The target is NrdH-redoxin from Nocardiopsis: MNEAAIRVYGADWCRDCRRTKKQLTELQVPFEYIDVEHDTAATEQAREISGRTNIPVVVYPDGSHQVEPANAEVEAKLRELSLL

The starting design is a 93-residue minibinder: GPLVKTPEDAEDVRLLIRAGRRLARIKSPREAALQMEIIVNNEADPARPPESRAPLVREIERLLREVDRALLRDPRRFRRLVRRVIRLLRRLL

The site includes target loop residues Asp12, Trp13, Val36 to His38, Thr53 to Ile55 and Glu68, along with helical Arg15, Arg18, Thr40, Thr43, Glu44 and Arg47. The binder meets it mainly with helices 1 and 2. All structures and binding effects here are computed, so don't take them as measurements. Every mutation is in the binder, and each trial builds on the running best.

Trial 1: Leu34→Pro/Asn42→Asp greatly weakens predicted binding. Both sit in helix 2, where Leu34 only grazes the target but Asn42 rests on target Trp13 and hydrogen-bonds to the target backbone at Thr53 and Ile55. The variant has no reliable pose. Proline may distort the helix, and aspartate lacks asparagine's hydrogen-bond donor, so either could be responsible.

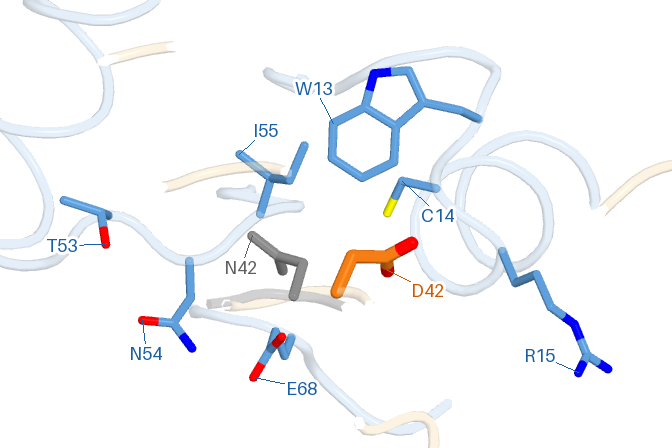
Asn42→Asp near target Trp13, Thr53 and Ile55, with the old side chain gray, the new one orange and target residues blue. The close-ups each come from a single predicted structure, whose polar contacts are dashed; only those that persist from model to model count as bonds in the text.

According to the prediction, Asn41→Ala makes the binder better at holding the target, so it is kept. This helix 2 position trades a hydrogen bond to target Thr53 for packing there and a backbone hydrogen bond to target Asn54. Binder Asn42 loses its bond to target Thr53 but gains one to target Glu68. The smaller side chain probably lets the helix settle differently against the loop.

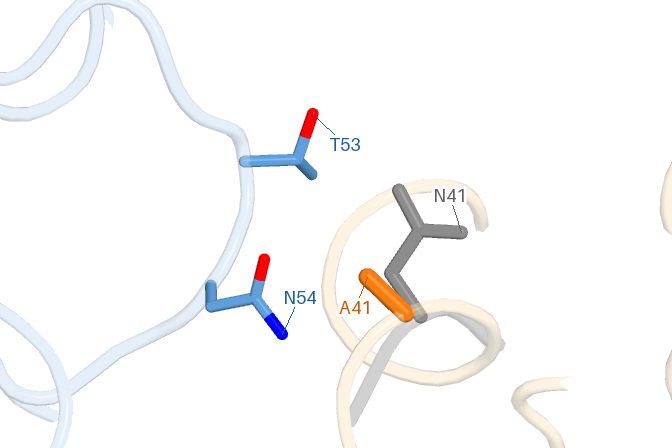
Asn41→Ala beside target Thr53 and Asn54.

If Asp12→Glu/Glu31→Met/Leu34→Tyr goes ahead, the running best is expected to remain much the better binder. In helix 1, Glu12 keeps the salt bridge to target Arg15 but not Arg18. In helix 2, Met31 still touches target Thr40, while Tyr34 now lies against target Thr43, Glu44 and Arg47. The ring may crowd that target helix, though its effect isn't isolated.

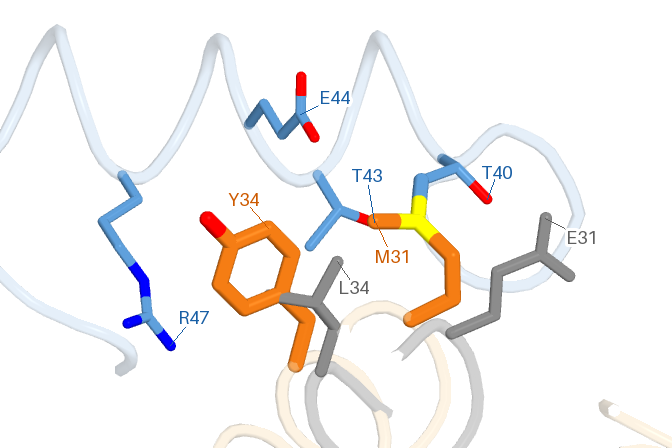
Leu34→Tyr/Glu31→Met with target Thr40, Thr43, Glu44 and Arg47.

The binder with Asp12→Ile roughly matches the running best in predicted binding, and isn't adopted. Salt bridges to target Arg15 and Arg18 give way to packing against both arginines and target Trp13, while binder Glu8 picks up target Arg18. Those gains plausibly offset the lost charge.

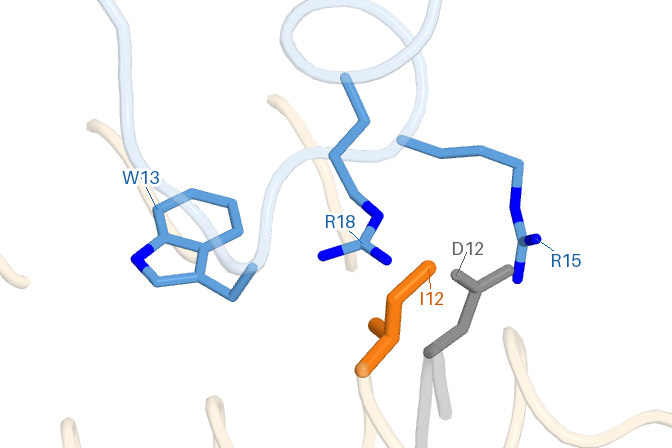
Asp12→Ile among target Trp13, Arg15 and Arg18.

With Leu15→Pro/Gln35→Arg/Ile38→Met, the modelled complex seems far more loosely bound. Arg35 adds hydrogen bonds to target Glu37 and Thr40, and Met38 reaches target Val36 and Thr43, but binder Asp9 and Asp12 lose their salt bridges to target Arg15. Proline may disturb helix 1 enough to outweigh the new contacts on helix 2.

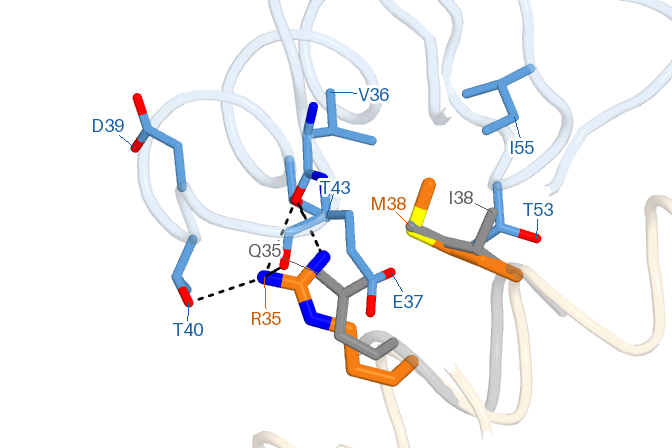
Ile38→Met/Gln35→Arg with target Val36, Glu37, Thr40 and Thr43.

Trial 6: Asp12→Leu/Ile38→Ser sharply weakens predicted binding. No dependable pose emerges. Since position 12 tolerates isoleucine, suspicion falls on Ser38, a small polar replacement for a side chain that nestles against target Trp13, Thr53 and Ile55.

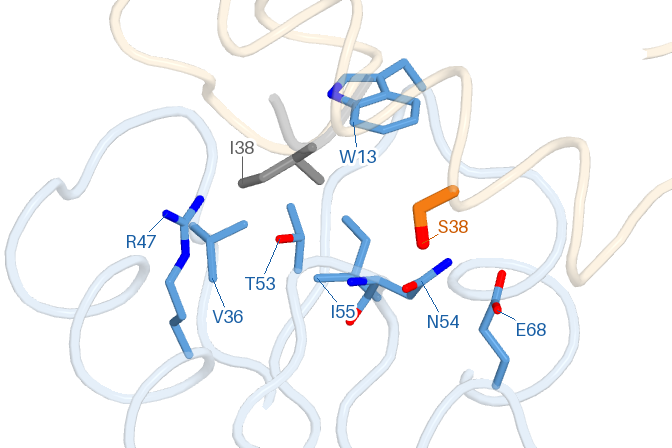
Ile38→Ser laid onto the earlier pose, near target Trp13, Thr53 and Ile55.

According to the prediction, Ile38→Ala/Glu43→Gln makes the binder worse at holding the target. Ala38 still touches target Trp13 but no longer reaches Thr53 or Ile55, and Gln43, further along helix 2, only brushes the tryptophan that Glu43 leans on. A methyl group is probably too little to fill the space at position 38.

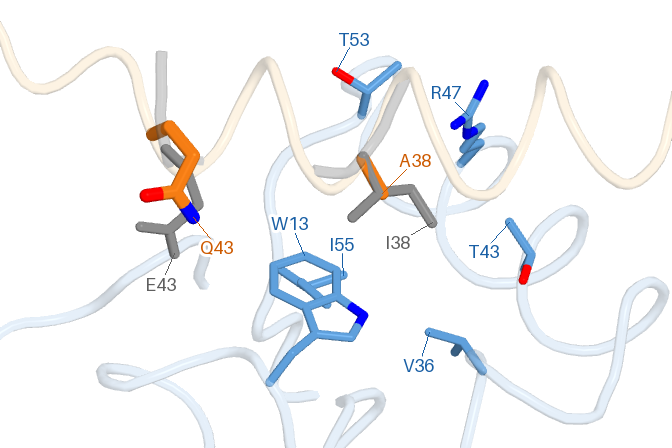
Ile38→Ala/Glu43→Gln with target Trp13, Thr53 and Ile55.

If Asp9→Glu/Ile38→Val/Leu64→Met goes ahead, the running best is predicted to be outperformed, so all three are carried forward. Val38 keeps isoleucine's contacts with target Trp13, Thr53 and Ile55. Glu9 in helix 1 loses the salt bridge to target Arg15, and position 64 in helix 3 has no steady target contact either way. Binder Arg22 gains a hydrogen bond to target His38, and binder Ala41 now presses on target Asn54. Valine may allow a closer fit, but the credit can't be assigned.

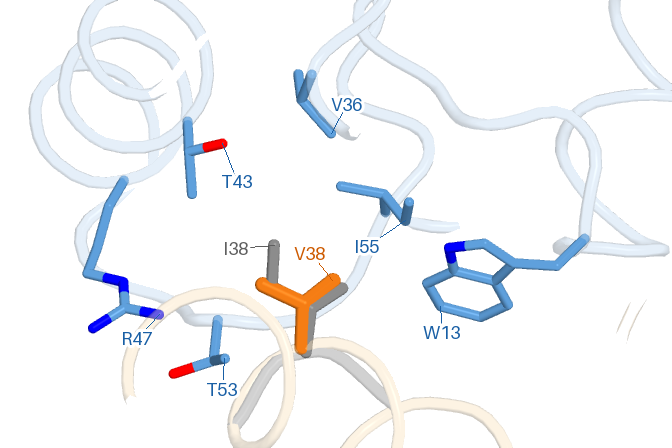
Ile38→Val with target Trp13, Thr53 and Ile55.

The binder with Leu15→Lys/Glu43→Tyr/Arg48→Glu is predicted to fall far short of the running best. Lys15 pairs with target Asp12 but brings a positive charge close to target Arg18, where leucine simply packs. Tyr43 loses target Trp13, and reversing the charge at loop position 48 removes a salt bridge to target Glu68. One new ion pair apparently can't cover these costs.

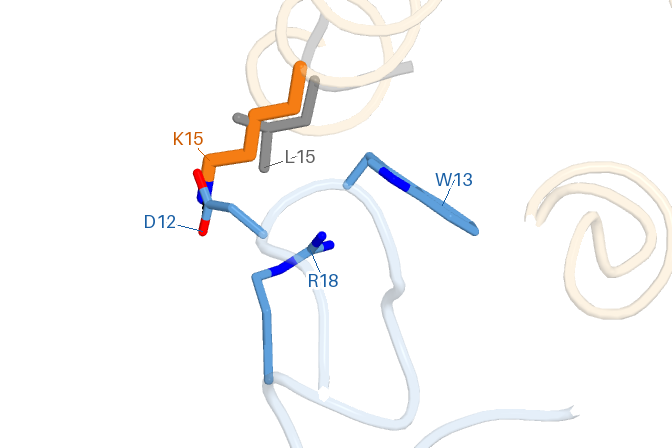
Leu15→Lys near target Asp12, Trp13 and Arg18.

With Lys27→Arg/Val67→Ala, the modelled complex seems more tightly bound, and this becomes the running best. Neither loop position 27 nor position 67 in helix 3 steadily touches the target before or after, so the contacts don't explain the gain.

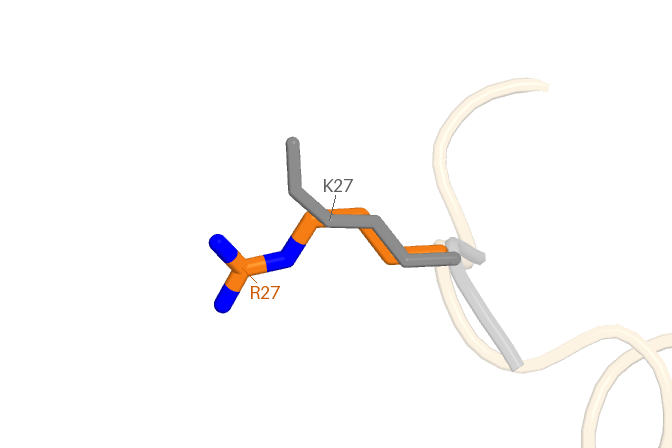
Lys27→Arg, with no target residue close enough to draw.

Trial 11: Glu37→Asp/Ile39→Glu/Glu43→Gly greatly weakens predicted binding. In the running best, binder Glu37 pairs with target Arg47, while Ile39 and Glu43 lie against target Trp13. The variant can't be placed with confidence. A shorter reach to the arginine, a charge replacing hydrophobic packing and a glycine loosening helix 2 could all contribute.

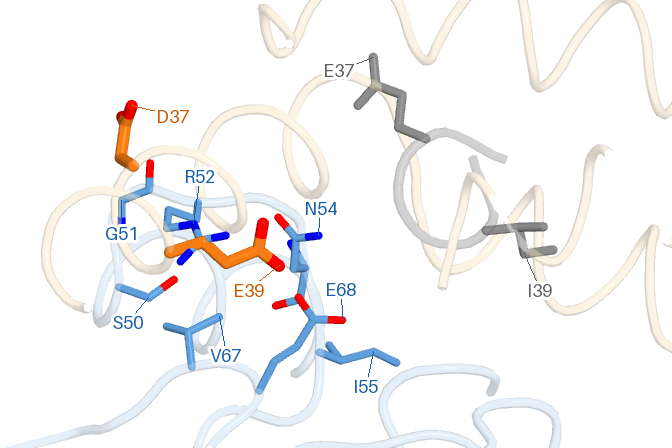
Glu37→Asp/Ile39→Glu laid onto the earlier pose, near target Arg52, Asn54 and Ile55.

According to the prediction, Leu15→Tyr/Asn42→Tyr/Glu43→Ala makes the binder much worse at holding the target. The pose becomes uncertain. Asn42 fits against target Trp13 while hydrogen-bonding to target Glu68 and the Ile55 backbone, which a bulky tyrosine is unlikely to reproduce. Altered packing on target Arg18 from position 15, and on Trp13 from position 43, may matter too.

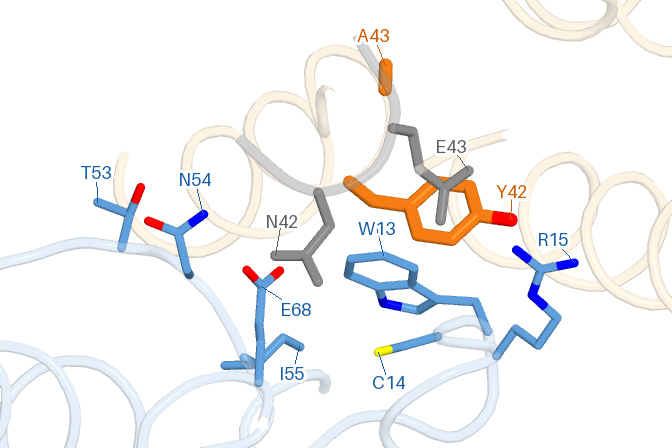
Asn42→Tyr/Glu43→Ala with target Trp13, Ile55 and Glu68.

If Leu16→Ser/Gln35→Phe/Glu37→Ser goes ahead, the running best is expected to stay far ahead. Ser16 in helix 1 all but loses target Trp13. Phe35 still touches target Glu37 but can't make glutamine's hydrogen bonds to target Thr43 and the Val36 backbone. Ser37 swaps the salt bridge with target Arg47 for a backbone hydrogen bond to target Thr53. The losses probably add up.

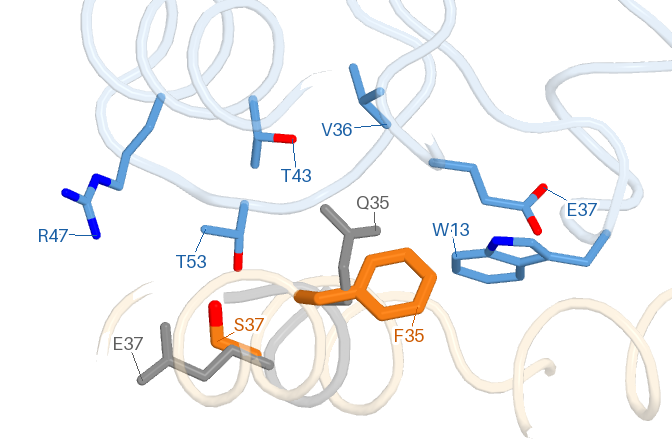
Gln35→Phe/Glu37→Ser with target Val36, Glu37, Thr43, Arg47 and Thr53.

The binder with Glu51→Asp comes out about level with the running best in predicted binding, and isn't kept. The shorter loop residue drops its salt bridge to target Arg15, suggesting that this pairing adds little.

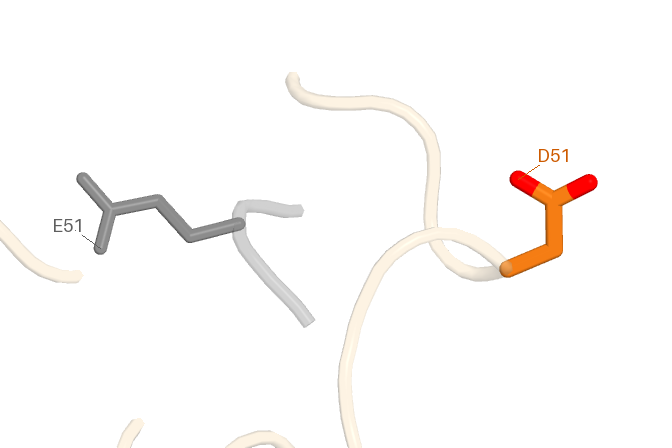
Glu51→Asp, with the old binder laid onto the new pose and no target residue close enough to draw.

With Asp12→Glu/Leu16→Asp/Arg22→His, all in helix 1, the modelled complex seems much more loosely bound. There is no trustworthy pose to inspect. Asp16 puts a charge where leucine covers target Trp13, and histidine probably can't match arginine's reach to target His38 and the Glu37 backbone. Glu12 may also upset the pairing with target Arg18.

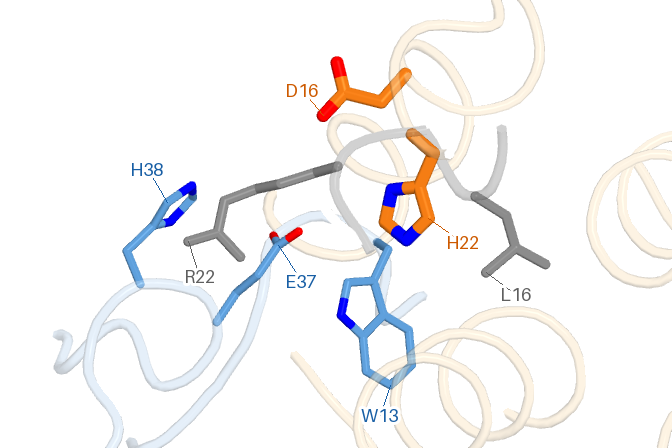
Arg22→His/Leu16→Asp laid onto the earlier pose, near target Trp13, Glu37 and His38.

Trial 16: Arg22→Glu/Asn42→Leu severely weakens predicted binding. Again the binder finds no convincing position. Glu22 would bring a negative charge toward target Glu37, and leucine's side chain can't hydrogen-bond to target Ile55 or Glu68, so polar anchors on both helices are likely lost.

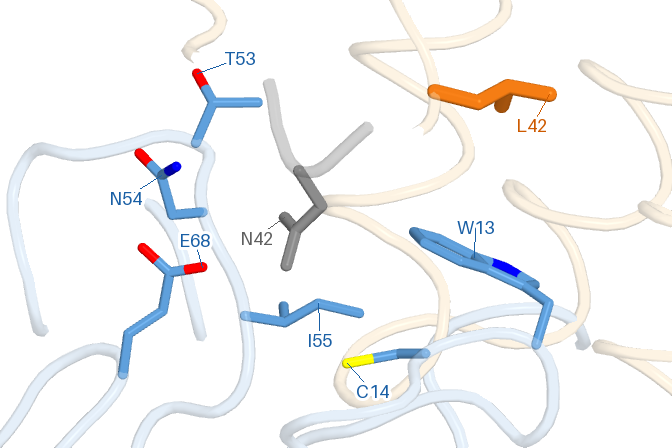
Asn42→Leu laid onto the earlier pose, near target Trp13, Ile55 and Glu68.

According to the prediction, Glu31→Asp leaves the binder about as good at holding the target, and the running best stands. Asp31 stays against target Thr40 and adds a hydrogen bond to it, which perhaps only replaces one to water.

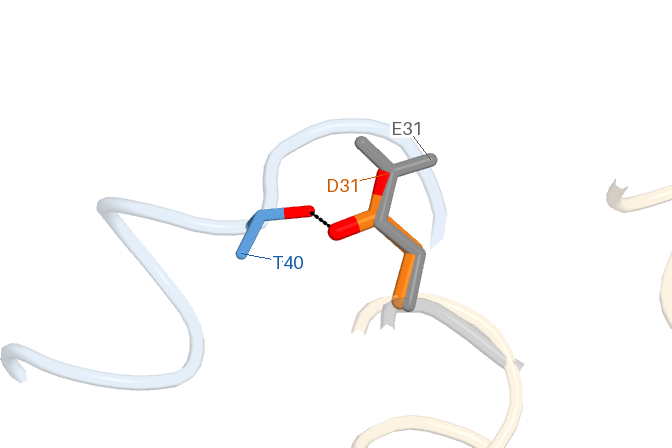
Glu31→Asp beside target Thr40.

The best design overall carries Asp9→Glu/Lys27→Arg/Ile38→Val/Asn41→Ala/Leu64→Met/Val67→Ala and is predicted to bind far better than the start: GPLVKTPEEAEDVRLLIRAGRRLARIRSPREAALQMEVIVANEADPARPPESRAPLVREIERLMREADRALLRDPRRFRRLVRRVIRLLRRLL

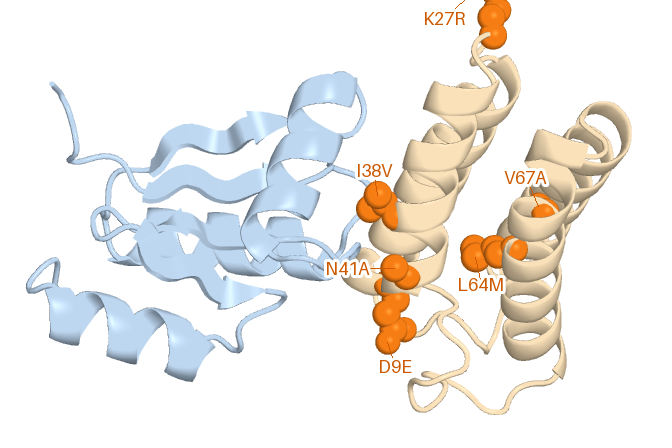
The final complex, with the target pale blue, the binder pale orange and side chains that differ from the start as orange spheres.

The predictions favor a binder that surrounds target Trp13 with hydrophobic side chains: Leu16, Ala19, Ile39 and a valine or isoleucine at 38, which also reaches target Thr53 and Ile55. They prefer a small alanine at binder position 41. Around that core, the favored designs keep the hydrogen bonds of binder Arg22, Gln35 and Asn42, plus salt bridges from binder Glu37 to target Arg47 and binder Arg48 to target Glu68, although none of these residues is tested alone.

Binder position 12 tolerates isoleucine, and positions 31 and 51 accept either acid. Judging from the combined mutations, the things to avoid in the binder are proline or glycine in the interface helices, tiny or polar residues at 16, 38 and 39, hydrophobic replacements at 35 and 42, and charges placed beside like charges on the target.